A helical minibinder against a LysM domain-containing protein

The starting design is a 72-residue minibinder whose two helices and connecting loop lie against a LysM peptidoglycan-binding domain-containing protein from Streptomycetaceae. All structures and binding outcomes described here are computational predictions, and none has been measured.

Target sequence: MTTNTANITYYTVRSGDTLTAIAAVFGTTVEQLVEWNNISNPDLIKVGQRLIVTWANSSHDFFYTVRSGDTLTAIAGMFGTTVEQLVEWNNIPNPDLIKVGQRLIVAKSVPMAA

Starting binder sequence: SNLSSYYTEAQLQEYLAMHQRIDRRLARIEEDVKRPGSKFGGYTPADFRELRRAARANMKIIRDEIREVRAQ

Computed backbone of the complex, before any changes:
Amino acid sequence: MTTNTANITYYTVRSGDTLTAIAAVFGTTVEQLVEWNNISNPDLIKVGQRLIVTWANSSHDFFYTVRSGDTLTAIAGMFGTTVEQLVEWNNIPNPDLIKVGQRLIVAKSVPMAA
Amino acid sequence: SNLSSYYTEAQLQEYLAMHQRIDRRLARIEEDVKRPGSKFGGYTPADFRELRRAARANMKIIRDEIREVRAQ
């Protein structure tokens, strides 16, 4: 079950490594490694390259799993936010129709803008 | 090296502060639900302790990431 934050593990490419071998070591797939690392050519990994080799969906946002009897009003109250903000963060088309088991972003940090 | 950290230290500090605020808020609600007339009366203290545990686990992870960024 996914935790409330992403876990990212890095691996530094060594001489003789392939994405196939790295994927096998870390229990993932070449396709997943390509996606996580934005690799355009899987044959061109370099010694010393740091690869993300495990990644739960990346975010340090805080998540809440909807339980029976929840409303967005109550959830917003729990986390000091608003129904409007919950709707925006989670693309909720009808605030009255949240489902048990639905995973909601209930807090986001505002990035430091340049 | 390619990617040593997904976030800057400044971003990690903001996330750490967010989880600390969540934990403090949930602590207050955890105490409030023990009282009659709580506006969260459908919930138990254990519901909030579980959420607080998740917030504190996130804080530990973020503190470890800050340590990694600083070591570079």

On the binder's first helix, Y15 rests against target H60 and S109, I22 covers target F62 and F79, and H19 and R25 form hydrogen bonds to the target backbone. The connecting loop brings F40 and Y43 onto target M78. The second helix runs from a salt bridge between D47 and target R67 to a hydrogen bond between E65 and target H60. Each new design is made from, and compared with, the best so far, called the reference.

The first design combines Y6→K and F40→W and comes out ahead in the prediction, becoming the reference. Binder K6 grazes target N57, where the tyrosine had no lasting contact, and W40 lies on target G77 and M78 as the phenylalanine did. The larger ring may cover this patch more fully, although the two replacements are not separated here.

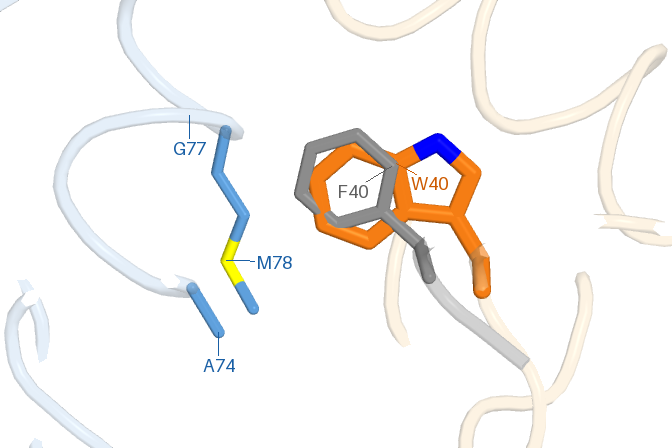
F40→W is shown with the old side chain in gray, the new one in orange, and target A74, G77 and M78 in blue. Each close-up shows one of several predicted models, with close polar atoms joined by dashes; some don't hold up in repeat predictions, and the text doesn't count them.

With L3→H and R25→N, the modelled interface deteriorates. Binder position 3 loses its contact with target A56. On the first helix, N25 preserves the hydrogen bonds to the backbone of target G77 and M78 but gives up arginine's packing against F79 and G80, probably because it is too short. Either loss could matter.

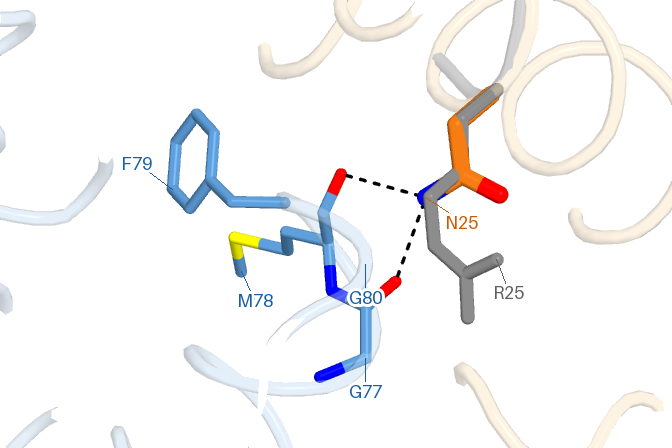
R25→N is shown beside target G77, M78, F79 and G80, with the old binder overlaid on the new pose.

K6→E with Q11→F leaves the prediction about level, and the reference stands. E6 loses the faint contact with target N57, while F11 exchanges a light touch on target P111 and M112 for packing against W55. The binder also moves and its Y7 leaves target H60, which may offset the new aromatic contact.

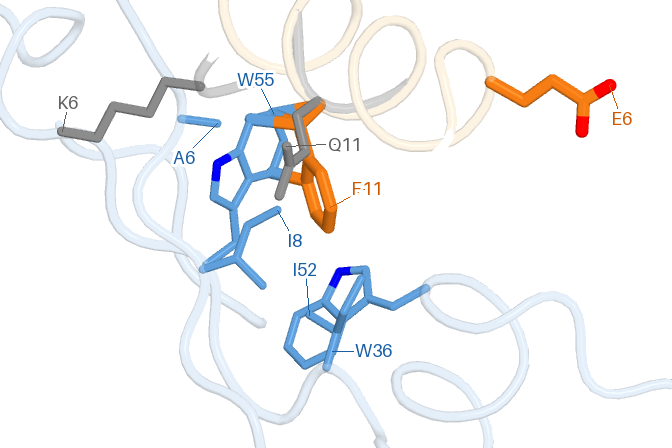
Q11→F and K6→E are shown with target A6, I8, W36, I52 and W55, the old binder overlaid on the new pose.

R35→K makes no appreciable difference to the prediction and is not kept. This loop position retains its positive charge, and neither side chain engages the target consistently.

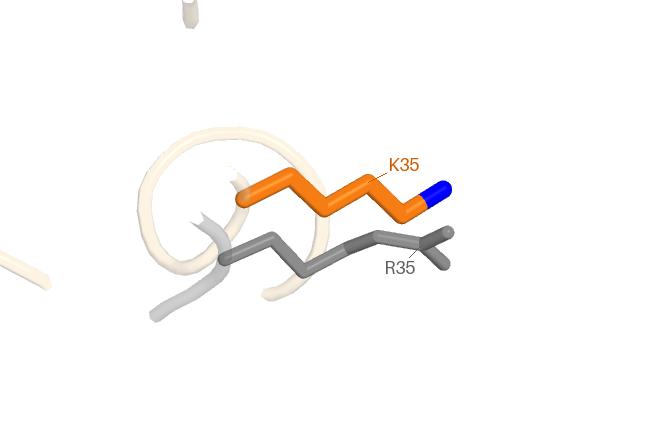
R35→K is shown with no target residue near enough to draw.

E50→I gives a better predicted binder and is carried forward. On the second helix, the glutamate formed a salt bridge with target R67, whereas the isoleucine finds no regular partner. The contacts do not explain the gain, though the bridge appears dispensable, perhaps because binder D47 also pairs with target R67.

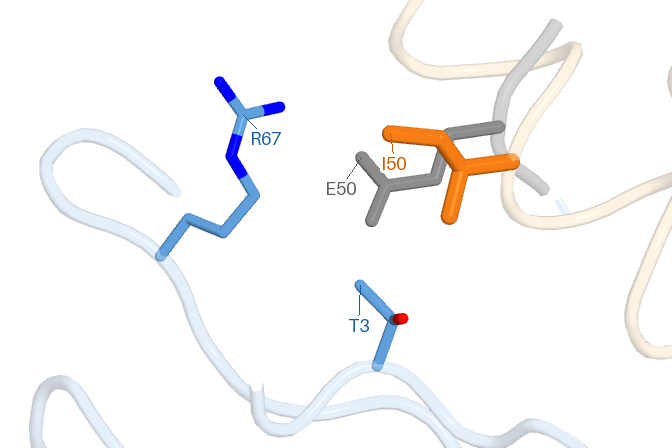
E50→I is shown with target T3 and R67.

After Y15→N, the modelled interface improves, and this design becomes the reference. The asparagine keeps the tyrosine's contacts with target H60 and S109, adds packing against V110, and forms hydrogen bonds to H60 and the V110 backbone. The binder resettles, bringing its Y7 onto target M112 and its Q11 and E14 onto target V110, while M18 and I22 release target D61 and A107, respectively. A compact amide, able to donate and accept hydrogen bonds, plausibly lets the target's C-terminal tail lie closer to the first helix.

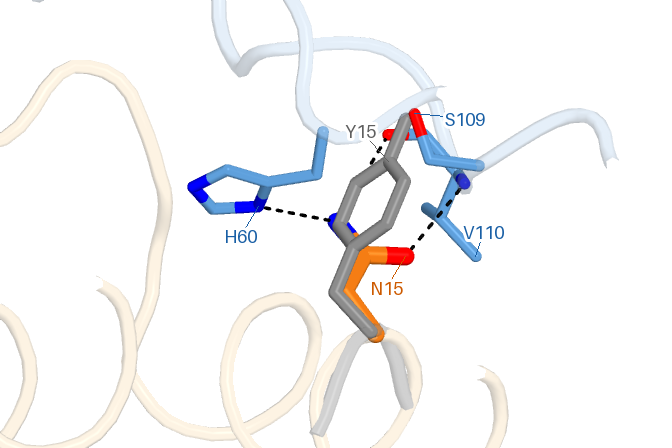
Y15→N is shown among target H60, S109 and V110, with the old binder overlaid on the new pose.

The design carrying I61→Q is predicted to be about as good as the reference, which stays. In the reference, I61 on the second helix has no persistent partner. The glutamine reaches target N57 as the binder moves, with no evident benefit.

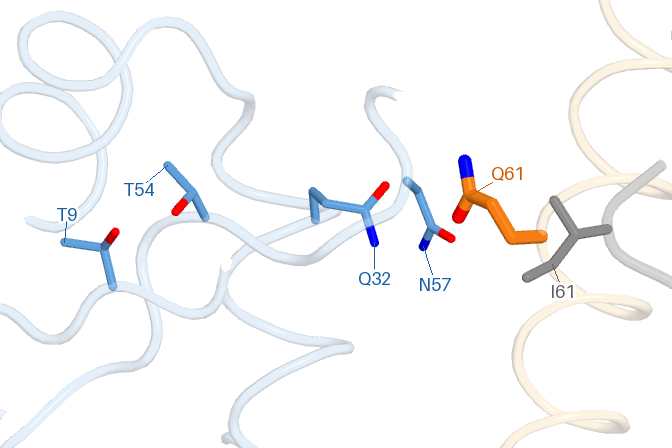
I61→Q is shown with target T9, Q32, T54 and N57.

Y43→I comes out behind in the prediction. In the connecting loop, the isoleucine still meets target M78 and adds Y64, but it has no hydroxyl to maintain the hydrogen bond to target D70. The binder repositions, with I22 gaining target A107 and L51 gaining target F62. The extra nonpolar contact apparently cannot make up for the lost ring and its polar tip.

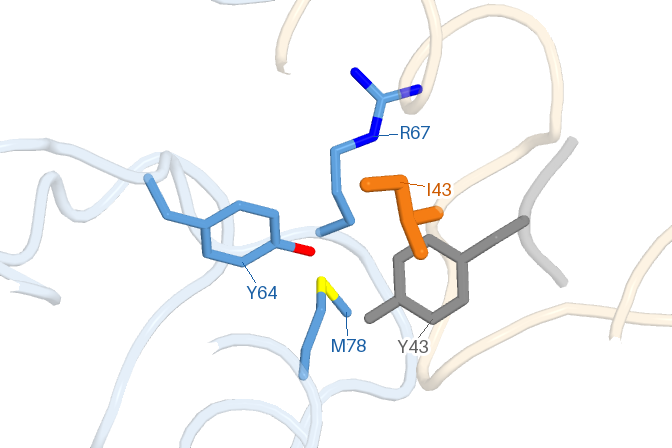
Y43→I is shown with target Y64, R67 and M78, the old binder overlaid on the new pose.

I62→T yields a poorer predicted binder. Both side chains touch target H60 from the second helix, but the binder sits differently: Y7 gains a hydrogen bond to that histidine, while N15 loses its own, along with its packing against target V110. The smaller, more polar threonine may support the arrangement around the histidine less well.

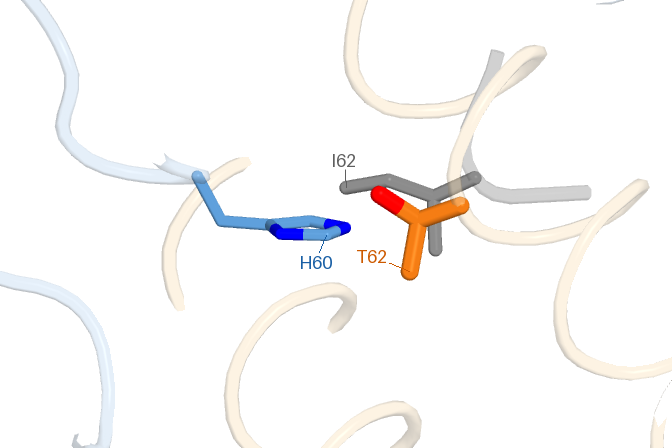
I62→T is shown beside target H60.

When R25→G is paired with E68→P, the modelled interface deteriorates. Glycine loses the arginine's hydrogen bonds and packing along target G77 to G80. Elsewhere, binder R53 picks up target Y11 and binder N15 stops packing against target V110. Position 68 is free of the target before and after, but both glycine and proline tend to destabilize helices, so the lost arginine may not be the sole cause.

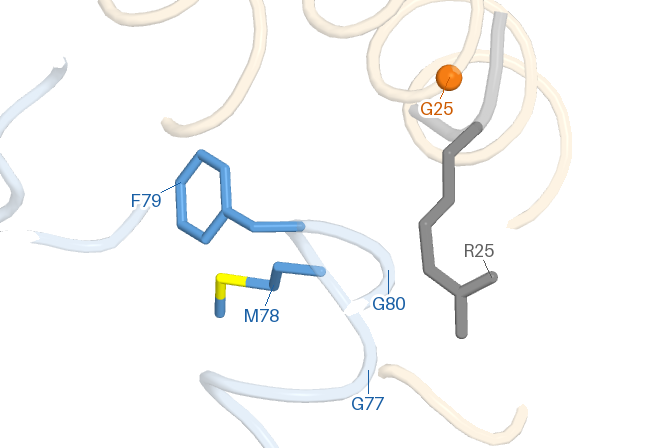
R25→G is shown with target G77, M78, F79 and G80.

A55→T together with I62→Y comes out far behind in the prediction. Binder A55 sat against target F62, which the threonine only skims. Y62 still contacts target H60, but the binder is displaced and both Y7 and N15 lose their hold on that histidine. Crowding by either larger side chain is a reasonable explanation.

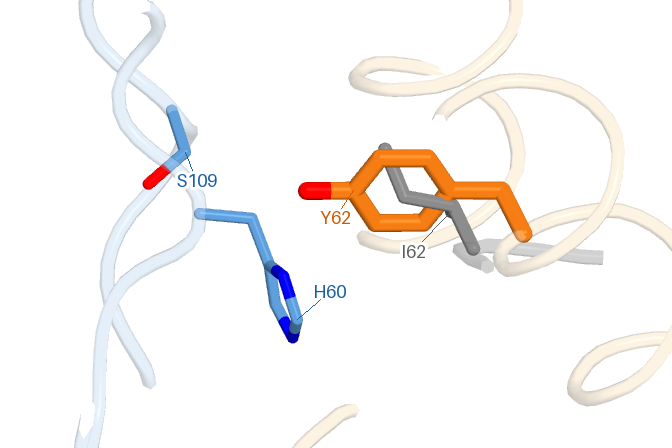
I62→Y is shown with target H60 and S109.

With A57→M, the prediction is essentially unchanged and the reference is retained. The methionine extends from the second helix to target E35, W36 and W55, which the alanine did not engage. Binder Y7 gains a hydrogen bond to the backbone of target S59, while N15 loses packing against target V110. A wider footprint is not necessarily a better one.

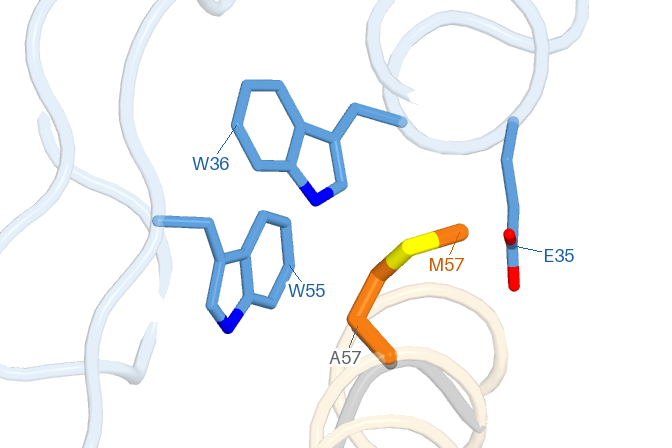
A57→M is shown with target E35, W36 and W55, the old binder overlaid on the new pose.

L3→I and E14→Y give a comparable predicted binder and are not adopted. Position 3 has no regular partner in either model, and Y14 leans on target V110 as the glutamate did, suggesting that this contact needs no particular charge.

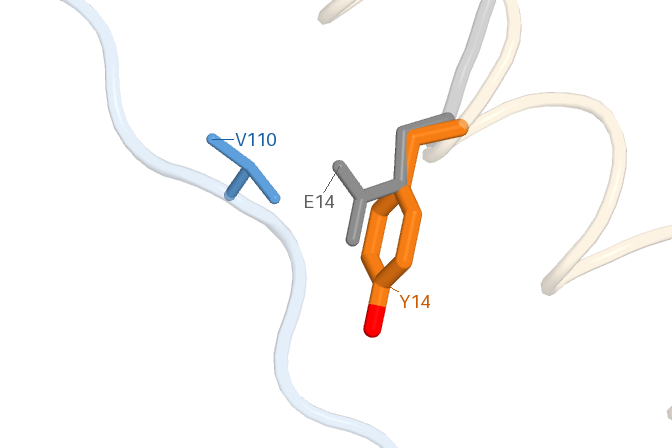
E14→Y is shown beside target V110.

K6→Y, which restores the starting residue, leaves the prediction level, so K6 stays. Both residues lie against target M112 and form a backbone-to-backbone hydrogen bond with A113, and the tyrosine also reaches target T3. This tolerance hints that W40 supplied the first design's gain, although the surrounding interface has since changed.

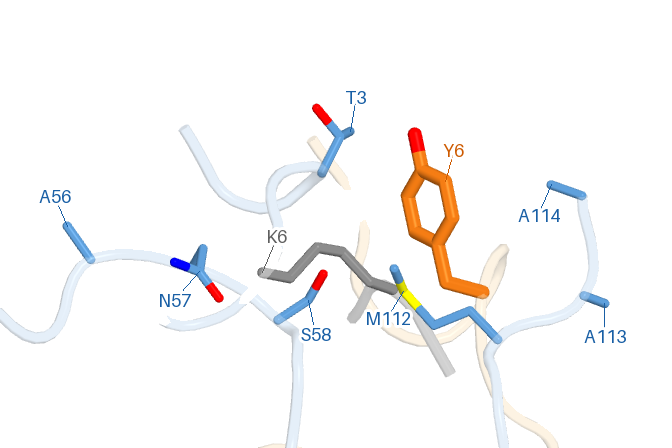
K6→Y is shown with nearby target residues, including T3, M112 and A113.

The combination of H19→N and L51→A is a far poorer predicted binder. N19 loses the histidine's hydrogen bond to the backbone of target H60 and only brushes F62. A51 gives up the leucine's contact with target Y64 and scarcely reaches F62 and F79. As the binder moves, its L26 slides from target F79 to M78, and N15 loses packing against target V110. Shortening a central side chain on each helix probably leaves the aromatic patch poorly covered, though their shares are unknown.

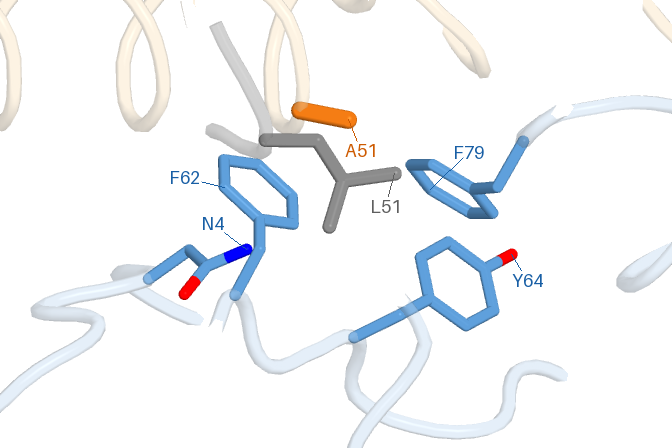
L51→A is shown with target N4, F62, Y64 and F79.

M18→L with I29→Y, both on the first helix, falls behind in the prediction. The leucine keeps target A107 and S109 but misses K108, which the longer methionine reached. Y29 stays on target M78 and adds a hydrogen bond to the G77 backbone. The cost could lie in leucine's shorter reach or in tyrosine's bulk.

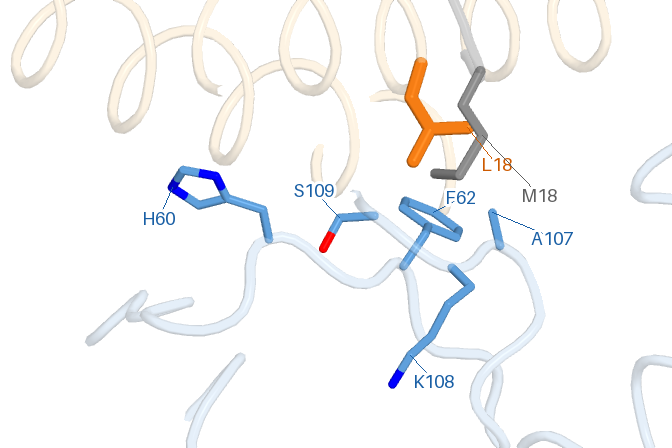
M18→L is shown with target H60, F62, A107, K108 and S109.

Under R53→K, the modelled interface holds steady and the reference remains. Neither basic side chain makes lasting contact with the target from this second-helix position.

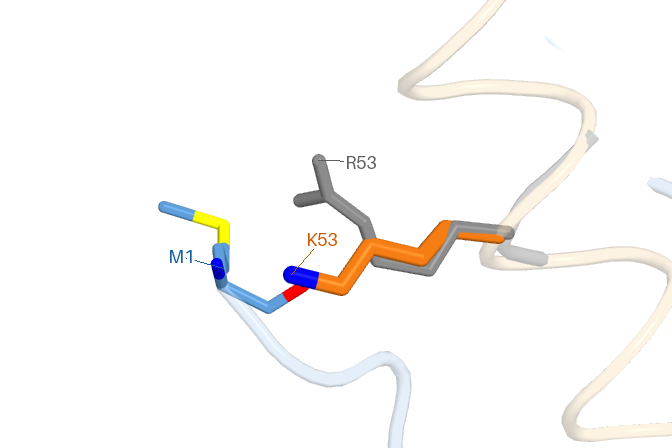
R53→K is shown with target M1, the old binder overlaid on the new pose.

E68→I comes out about even in the prediction and is set aside. The binder's placement changes, but neither residue engages the target from this end of the second helix.

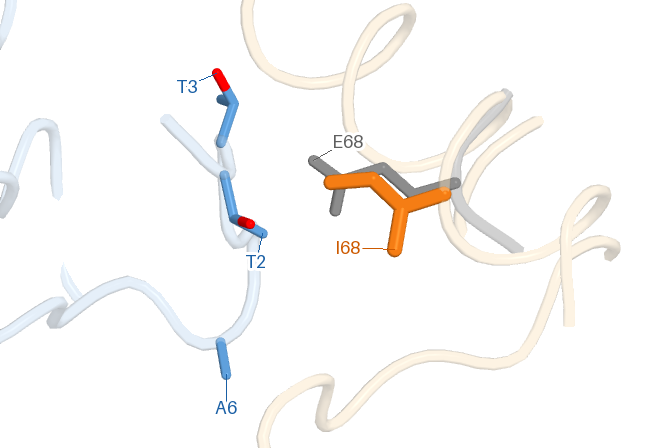
E68→I is shown with target T2, T3 and A6.

The best design overall carries Y6→K, Y15→N, F40→W and E50→I. It is a far better predicted binder than the starting design, and its interface is modelled with confidence.

Final binder sequence: SNLSSKYTEAQLQENLAMHQRIDRRLARIEEDVKRPGSKWGGYTPADFRILRRAARANMKIIRDEIREVRAQ

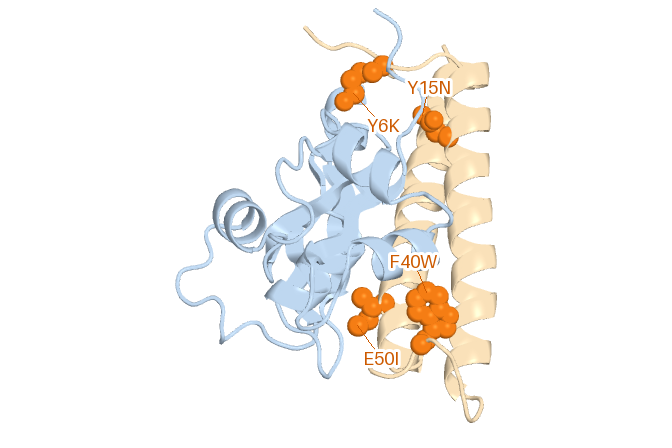
The final complex is shown with the target in pale blue, the binder in pale orange, and the side chains that differ from the start as orange spheres.

Against this target, the predictions favor a nonpolar binder face edged with hydrogen bonds. Binder I22, L26, L51, A54 and A55 cover the patch formed by target F62, Y64 and F79, while I29, F48 and an aromatic residue at 40, possibly best as tryptophan, surround target M78. Single replacements give the clearest preferences: asparagine at 15 for target H60 and V110, tyrosine at 43 for target D70, isoleucine over threonine at 62 beside target H60, and isoleucine over glutamate at 50. Paired replacements suggest, less firmly, keeping the long side chains of M18 and R25, the backbone-bonding H19, a full-sized L51 and a small A55. The predictions argue against shrinking or crowding these central residues, and offer little reward for added peripheral contacts with target W55 or N57.